Antibody variants against a helical surface of MmcQ

A glutamate projects from a helix of MmcQ, a protein from Gammaproteobacteria, into a cluster of histidine, tryptophan and phenylalanine rings on the antibody Fv reviewed here. All structures and binding effects described are model predictions, not experimental findings.

Target sequence: MNTEQFFENIARQYGVSPDYPWKNTNACVFRHPNRKWFCVHMTVKNHQLGRAGDAEVDVVNVKARPETIGSLRSINGVLPAYHMNKEHWVSIVLQEIDTEILWQLVSDSHLLTA

Starting Fv: VH: QVQLVQSGAEVKKPGASVKVSCKAFGYTFTDHGMHWVRQAPGQGLEWVGWISSKSGRTNYAQKFQGRVTMTRDTSISTAYMELSRLRSDDTAVYYCARFNDTTGAWDIWGQGTMVTVSS VL: DIQMTQSPSSVSASVGDRVTIACRASESIPRFLNWYQQRPGKAPQLLIYAADNLESGVPSRFSGSGSGTDFTLTINSLQPEDFATYYCQQELRLPSTFGGGTKLEIK

Co-folded model of the target and the binder:
Amino acid sequence: MNTEQFFENIARQYGVSPDYPWKNTNACVFRHPNRKWFCVHMTVKNHQLGRAGDAEVDVVNVKARPETIGSLRSINGVLPAYHMNKEHWVSIVLQEIDTEILWQLVSDSHLLTA
Amino acid sequence: QVQLVQSGAEVKKPGASVKVSCKAFGYTFTDHGMHWVRQAPGQGLEWVGWISSKSGRTNYAQKFQGRVTMTRDTSISTAYMELSRLRSDDTAVYYCARFNDTTGAWDIWGQGTMVTVSS
Amino acid sequence: DIQMTQSPSSVSASVGDRVTIACRASESIPRFLNWYQQRPGKAPQLLIYAADNLESGVPSRFSGSGSGTDFTLTINSLQPEDFATYYCQQELRLPSTFGGGTKLEIK
Repeated sequence: MNTEQFFENIARQYGVSPDYPWKNTNACVFRHPNRKWFCVHMTVKNHQLGRAGDAEVDVVNVKARPETIGSLRSINGVLPAYHMNKEHWVSIVLQEIDTEILWQLVSDSHLLTA
Repeated sequence: QVQLVQSGAEVKKPGASVKVSCKAFGYTFTDHGMHWVRQAPGQGLEWVGWISSKSGRTNYAQKFQGRVTMTRDTSISTAYMELSRLRSDDTAVYYCARFNDTTGAWDIWGQGTMVTVSS
Repeated sequence: DIQMTQSPSSVSASVGDRVTIACRASESIPRFLNWYQQRPGKAPQLLIYAADNLESGVPSRFSGSGSGTDFTLTINSLQPEDFATYYCQQELRLPSTFGGGTKLEIK
């Protein structure tokens, strides 16, 4: 999945648009009506994720149950959280994740942050 | 043309197993996950489980946990659902349905496979 | 699990009528609501996804609305081919769950 598809689907399914709270970054957040974040999107380079090379990838950070974090990281495309609390968040590489797994993880984050 | 073609009807005795196949045509099989749904005669739709066509990762409805196994063979673009320890209340039409990666909806359904469990 | 309550369970109508079918989720499902048509002896067919998006090839007389917990399928100017059973489905969380169905019969 690419970023355009992700934004299109999250708008269709959740009825939300990206909010850009930081200047000079491409990072955006997706919020509940009460303004809590349930998802953060950013474009980063692989080496910023502790991976080889300078290729850009799109990352979605979601909240997860602490007891599930270890097993979630065994899924292809799921990494330790980038710029978020690693005990409560994971980073998902959009280009690598199975799409249906992506939406399950976003749905769990939406529930946890409600 | 995109379609899902399922294996033919099955008649089984209680305690037996059944394995239903679902062959995909006209799209890249590993791009889209597969859901399995059943419908007992005259009844509504009940989710059985899901398999990632890409990874083979599965998720099963709790009532089928321990009795259902979902697999796929990416070389022949085919998903499978095996249900064991069959009971008379497993009599239903079993459908496979594709998860559309673009829309997030189940846009293509197989024709259904009738499984009859009778003594 | 998210329970889907569909009403009415059946409706009798004439060609040209406007028919409305309701679907209610036991908890908020933003717009994760799909509608299916099932003709006798056939597989379900997707009509509407994400509450109000028509699937390709579906006539414009079909429309969906709602968000959160309360959703509606509307058929404007009922046609003979529309006599079928209709199901709503939530797709927010597994297990995905369906409404009990609404059988639309010719009067």

Antibody residues carry H: or L: for the heavy or light chain, and target residues have no prefix. Numbering is sequential along each chain. The glutamate is Glu100, and the rings belong to H:His35, H:Trp50 and H:Phe99. The light chain covers Arg12, Gln13 and Tyr14 and reaches the helix from Gln104 to Leu111. Each candidate is made from and compared with the baseline, the best design so far, which is initially the starting Fv.

The first candidate, L:Y49D, is predicted to diminish binding greatly. The framework tyrosine lies against Arg12, and with aspartate the Fv can no longer be placed reliably on the target. Although aspartate complements arginine's charge, it is probably too short to replace the broad surface of the ring.

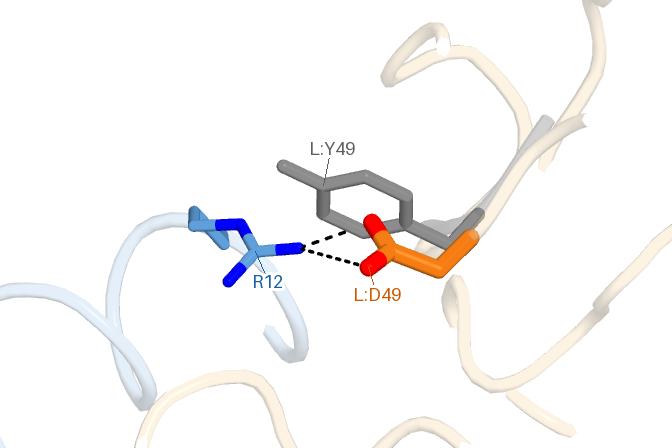
L:Y49D beside Arg12, with the old side chain in gray, the new one in orange and the target in blue. Each close-up shows one of several predicted models, with close polar atoms joined by dashes; the discussion ignores those that don't recur across predictions.

Combining H:R57Q, H:D101V and L:P30G makes predicted binding much weaker. In the baseline, H:Arg57 rests on Ile75 and Ile101, H:Asp101 hydrogen-bonds to Thr99, and L:Pro30 meets Tyr14 and His110. The candidate has no dependable binding mode, and the loss cannot be assigned to any one mutation.

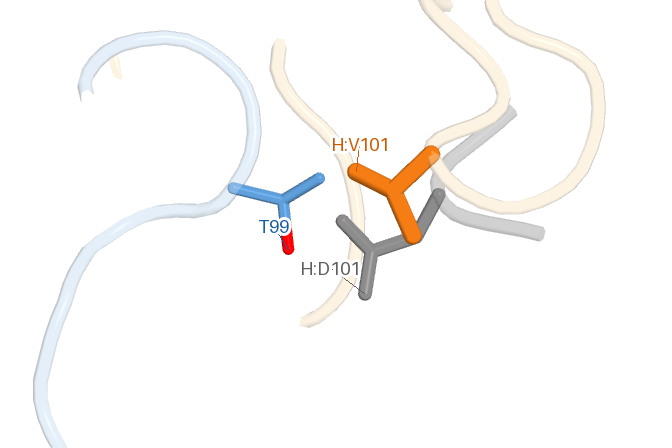
H:D101V near Thr99, with the candidate laid onto the baseline pose.

H:F99I, in CDR-H3, is expected to reduce affinity sharply. The phenylalanine sits against Glu100, while the isoleucine variant yields no trustworthy complex. Both side chains are hydrophobic, which suggests that the ring's flat shape or reach matters here.

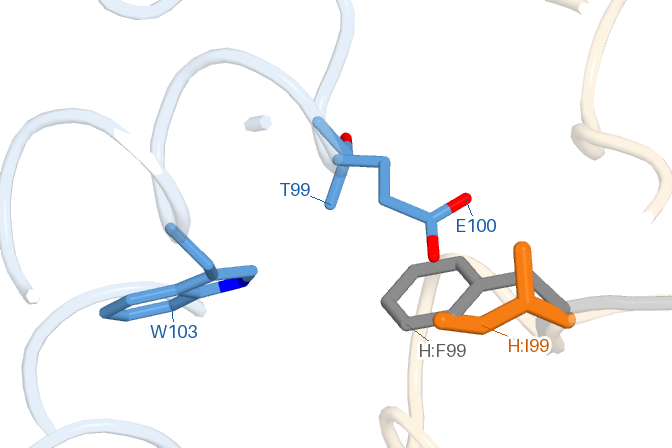
H:F99I overlaid on the baseline pose, with Thr99, Glu100 and Trp103.

With L:F32R in CDR-L1, predicted binding is far weaker. The original ring covers Gln13 and Tyr14, and with arginine the bound arrangement becomes uncertain. A flexible, charged side chain is plausibly a poor substitute for an apolar face on this patch.

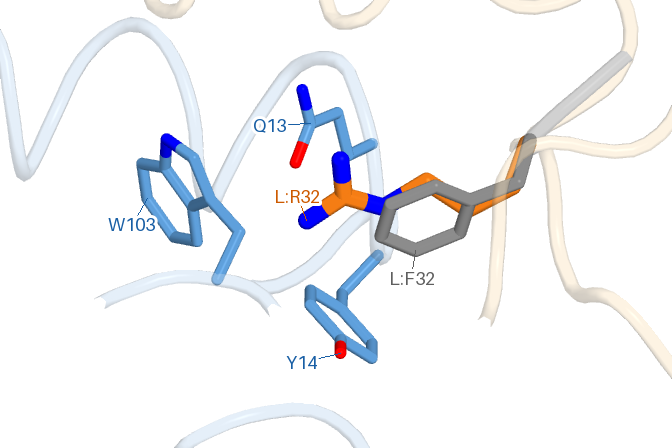
L:F32R overlaid on the baseline pose, with Gln13, Tyr14 and Trp103.

The neighbouring mutation L:R31N is expected to hurt badly. L:Arg31 hydrogen-bonds to the backbone of Arg12, lies along Gln13 and pairs its own backbone with that of Gln13. Asparagine gives no reliable complex, perhaps because it lacks the length and positive charge suited to the exposed carbonyls at a helix end.

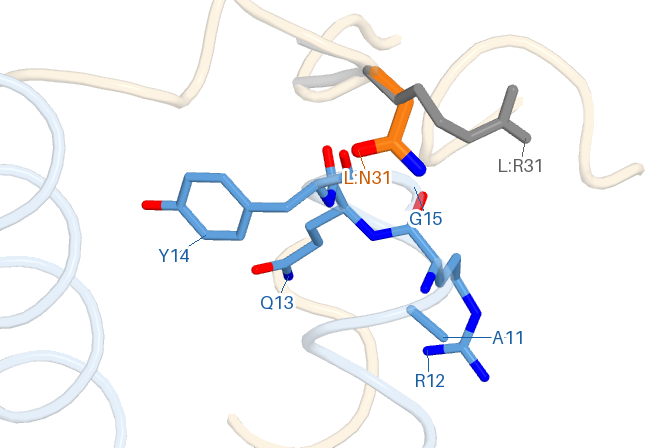
L:R31N overlaid on the baseline pose, beside the target stretch from Ala11 to Gly15.

H:G104L, in CDR-H3, is predicted to boost binding greatly and becomes the baseline. Glycine only grazes Asn9 and Gln13, whereas leucine settles against both and reaches Trp103. Elsewhere, L:Leu92 gains packing with Ser107, while H:His35 loses its packing with Glu100 and L:Pro30 with His110. The likely benefit is that leucine fills an underused space beside the target's tryptophan.

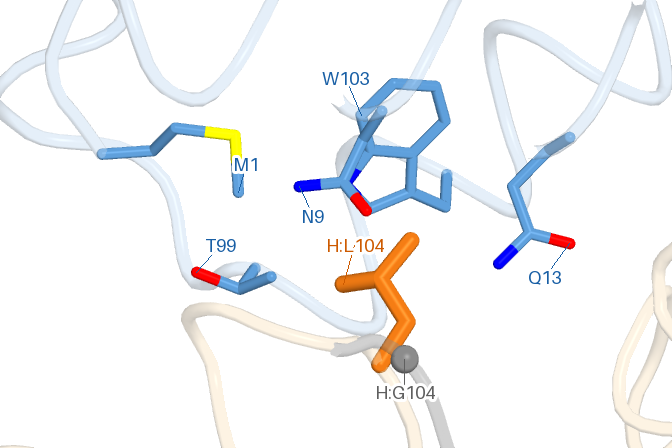
H:G104L among Met1, Asn9, Gln13, Thr99 and Trp103.

H:S52R, in CDR-H2, is expected to reduce affinity. The serine's hydrogen bond to Asp98 gives way to a salt bridge and packing with the same residue. L:Phe32 picks up Trp103, but H:Trp50 loses Ile101. Accommodating the long side chain may cost more than the charge pair returns.

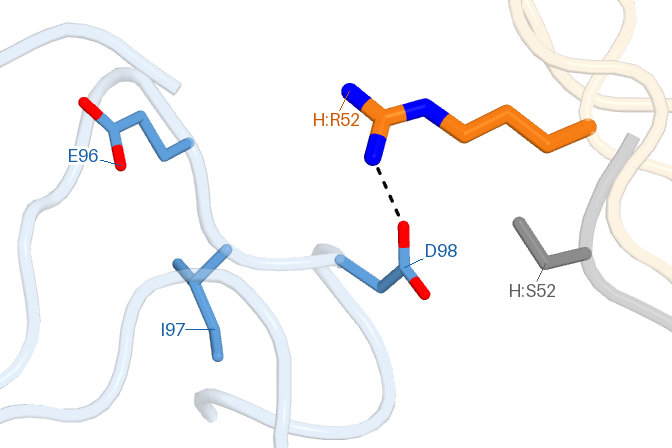
H:S52R beside Glu96, Ile97 and Asp98.

A candidate carrying H:R57G, L:P30L and L:R93Y has much weaker predicted binding. Glycine gives up the contact of H:Arg57 with Ile101, leucine meets Tyr14 as proline does, and L:Tyr93 stays as marginal to the interface as the arginine it replaces. L:Asn53 also loses Arg12. The lost packing may contribute, but the mutations are not tested separately.

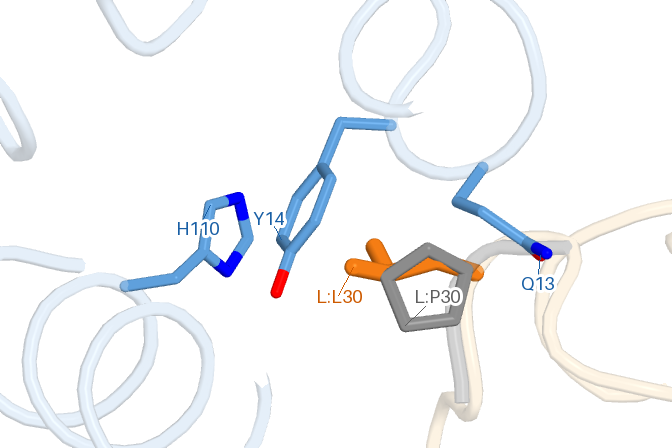
L:P30L with Gln13, Tyr14 and His110.

H:S52Y is predicted to diminish binding severely. Tyrosine leans on Asp98 without the hydrogen bond that serine makes. Together with the arginine result, this suggests that the position suits a small hydrogen-bonding side chain better than a bulky one.

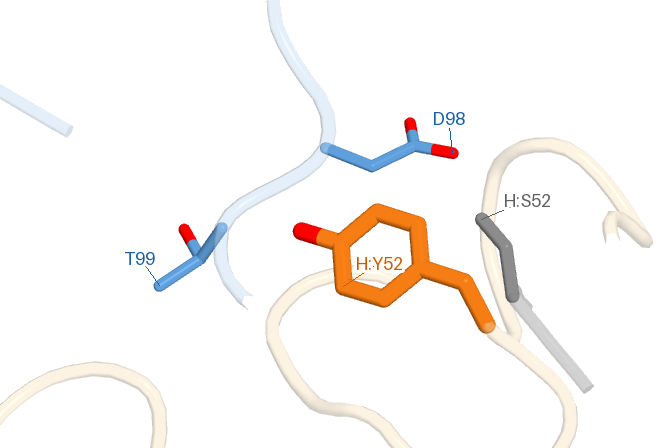
H:S52Y next to Asp98 and Thr99.

Predicted binding with L:F32Y is far weaker. The ring remains against Gln13 and Tyr14, and the residue adds a backbone hydrogen bond with Gln13 and a hydrogen bond to Tyr14. These contacts do not explain the loss, though an unfavorable burial of the hydroxyl is one possibility.

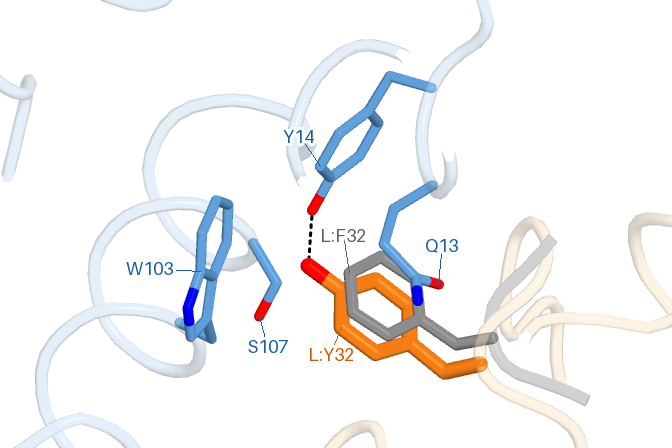
L:F32Y with Gln13, Tyr14, Trp103 and Ser107.

H:T102P is expected to enhance affinity, and it joins H:Leu104 in the baseline. Threonine at this stage makes a backbone hydrogen bond with Asn9. Proline keeps it and restores one with Arg12 that is present in the starting Fv. Its restricted backbone may hold CDR-H3 in a suitable shape.

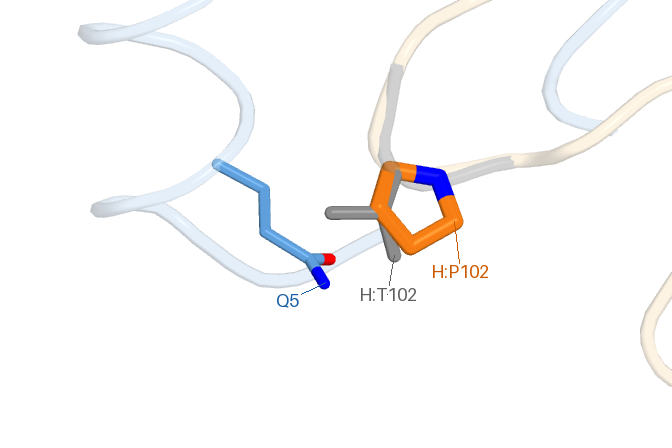
H:T102P near Gln5.

On the updated baseline, L:F32Y is again expected to hurt substantially. Phenylalanine still lies over Gln13 and Tyr14, and this time the tyrosine variant cannot be positioned with confidence. A similar result in two backgrounds strengthens the inference that the hydroxyl is poorly tolerated.

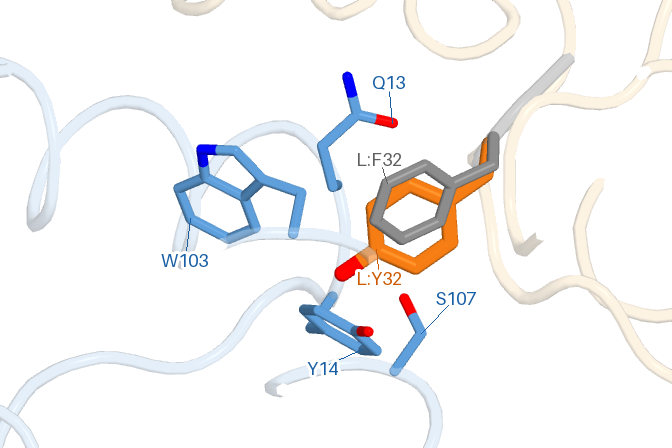
L:F32Y overlaid on the baseline pose, among Gln13, Tyr14, Trp103 and Ser107.

Together, H:H35R, H:L104T and L:E91K are predicted to diminish binding greatly. H:Arg35 forms a salt bridge with Glu100 in place of histidine's hydrogen bond, and L:Lys91 bonds to Gln13 where the glutamate only skims Glu100. H:Thr104 keeps Trp103 but trades leucine's packing with Asn9 and Gln13 for a hydrogen bond to Gln13. H:Arg57 gains contact with Ile101, and H:Pro102 loses its bond with Arg12. The new polar contacts may not repay these losses, although no single cause is isolated.

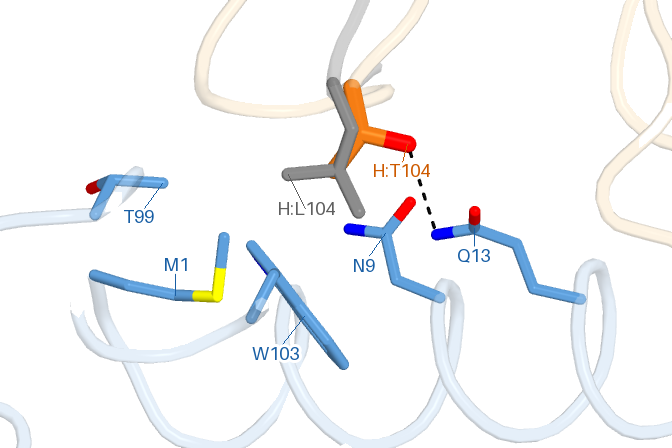
H:L104T among Met1, Asn9, Gln13, Thr99 and Trp103.

The CDR-L1 combination of L:P30G, L:R31S and L:F32Y is expected to reduce affinity steeply. The original residues span Arg12 to Tyr14, and their replacements leave the complex poorly defined. L:F32Y is damaging enough alone to account for this, so little can be concluded about the other two.

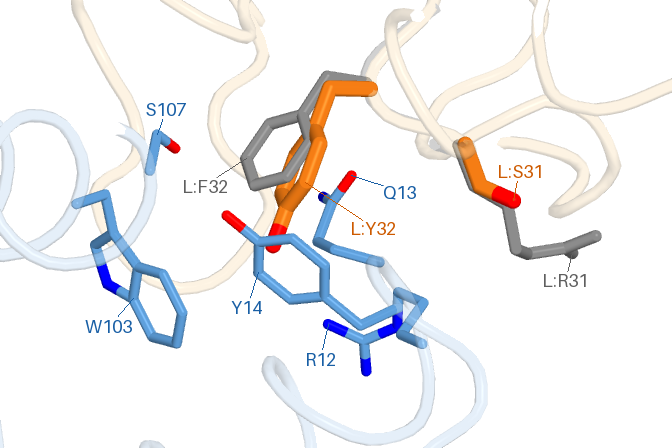
L:F32Y and L:R31S overlaid on the baseline pose, with Arg12, Gln13, Tyr14, Trp103 and Ser107.

L:R31K leaves predicted binding about the same, and the baseline keeps arginine. Lysine retains a backbone hydrogen bond with Gln13 but loses the packing there and the bond to Arg12, while L:Leu94 gains a backbone bond with Gln104. Set beside the asparagine result, this suggests that length or positive charge matters more than arginine's exact contacts.

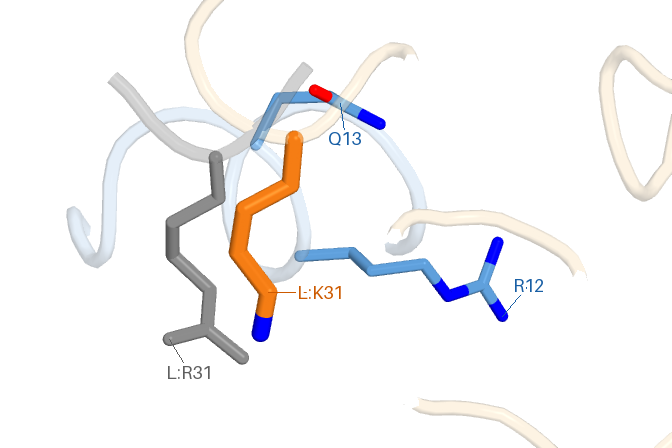
L:R31K beside Arg12 and Gln13.

With H:S52T, H:P102N and L:L94I, predicted binding is stronger, and all three enter the baseline. H:Thr52 preserves the hydrogen bond to Asp98 and, with its extra methyl, fits against Asp98, Glu100 and Ile101. H:Asn102 keeps the backbone bond with Asn9, drops the one with Arg12 and hydrogen-bonds to Gln5. L:Ile94 stays against Gln104 and adds a backbone bond with it. H:Trp50 also reaches Gln104, and H:Ser53 gains hydrogen bonds to Glu100. A closer fit of CDR-H2 is a plausible contributor, but the credit belongs to the set.

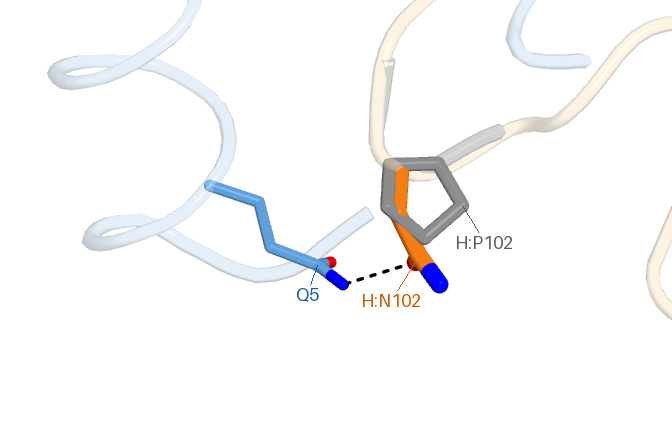
H:P102N near Gln5.

H:M34N, in CDR-H1, is expected neither to help nor to hurt appreciably, and is not carried forward. Neither side chain has a persistent contact with the target. H:Ser53 loses a hydrogen bond to Glu100, apparently at little cost.

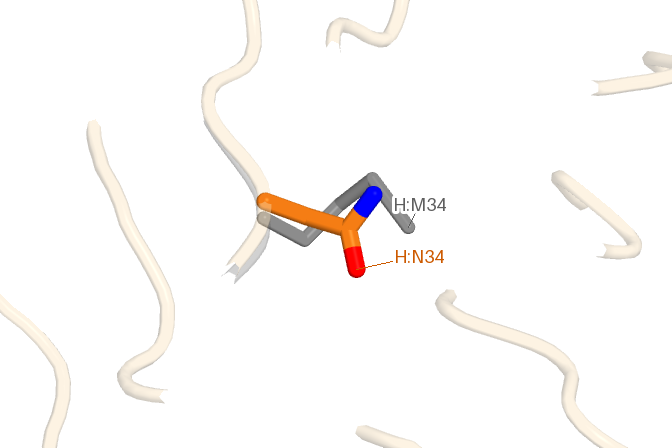
H:M34N, with no target residue close enough to be drawn.

The best design overall carries H:S52T, H:T102N, H:G104L and L:L94I relative to the starting Fv. Its predicted binding is far stronger than that of the start, and its interface is modelled with confidence.

Final Fv: VH: QVQLVQSGAEVKKPGASVKVSCKAFGYTFTDHGMHWVRQAPGQGLEWVGWITSKSGRTNYAQKFQGRVTMTRDTSISTAYMELSRLRSDDTAVYYCARFNDNTLAWDIWGQGTMVTVSS VL: DIQMTQSPSSVSASVGDRVTIACRASESIPRFLNWYQQRPGKAPQLLIYAADNLESGVPSRFSGSGSGTDFTLTINSLQPEDFATYYCQQELRIPSTFGGGTKLEIK

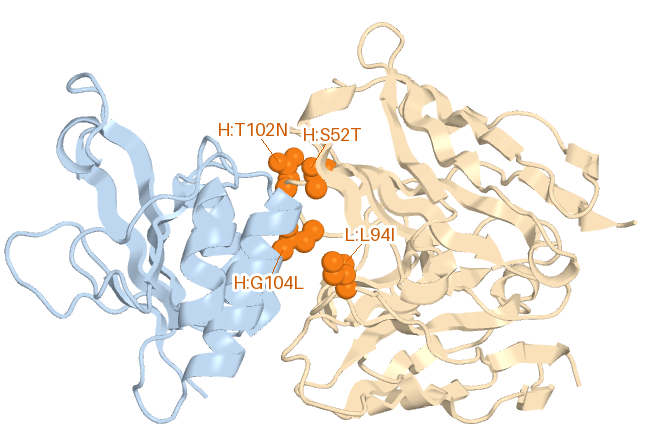
The whole final complex, with the target in pale blue, the Fv in pale orange and the side chains that differ from the start as orange spheres.

The predictions favor a binder that fills the space by Asn9, Gln13 and Trp103 with a hydrophobic side chain, H:Leu104 giving the largest gain traced to one mutation. They also favor aromatic rings: H:Phe99 against Glu100, L:Tyr49 against Arg12, and L:Phe32, without a hydroxyl, against Gln13 and Tyr14. Beside that ring, a long basic residue such as L:Arg31 or L:Lys31 is preferred.

Near Asp98, the predictions favor a small hydroxyl residue, H:Ser52 or H:Thr52, in a loop where H:Lys54 and H:Ser55 also hydrogen-bond to Asp98 in the final model. Position H:102 accepts several side chains, all keeping a backbone bond with Asn9, and the support for H:Asn102, H:Thr52 and L:Ile94 applies to them as a group. The mutations to avoid are those that put bulk at H:52, shorten L:31 or replace the three rings. An added salt bridge or hydrogen bond is not enough to justify a mutation here, since several candidates gain one and still have weaker predicted binding.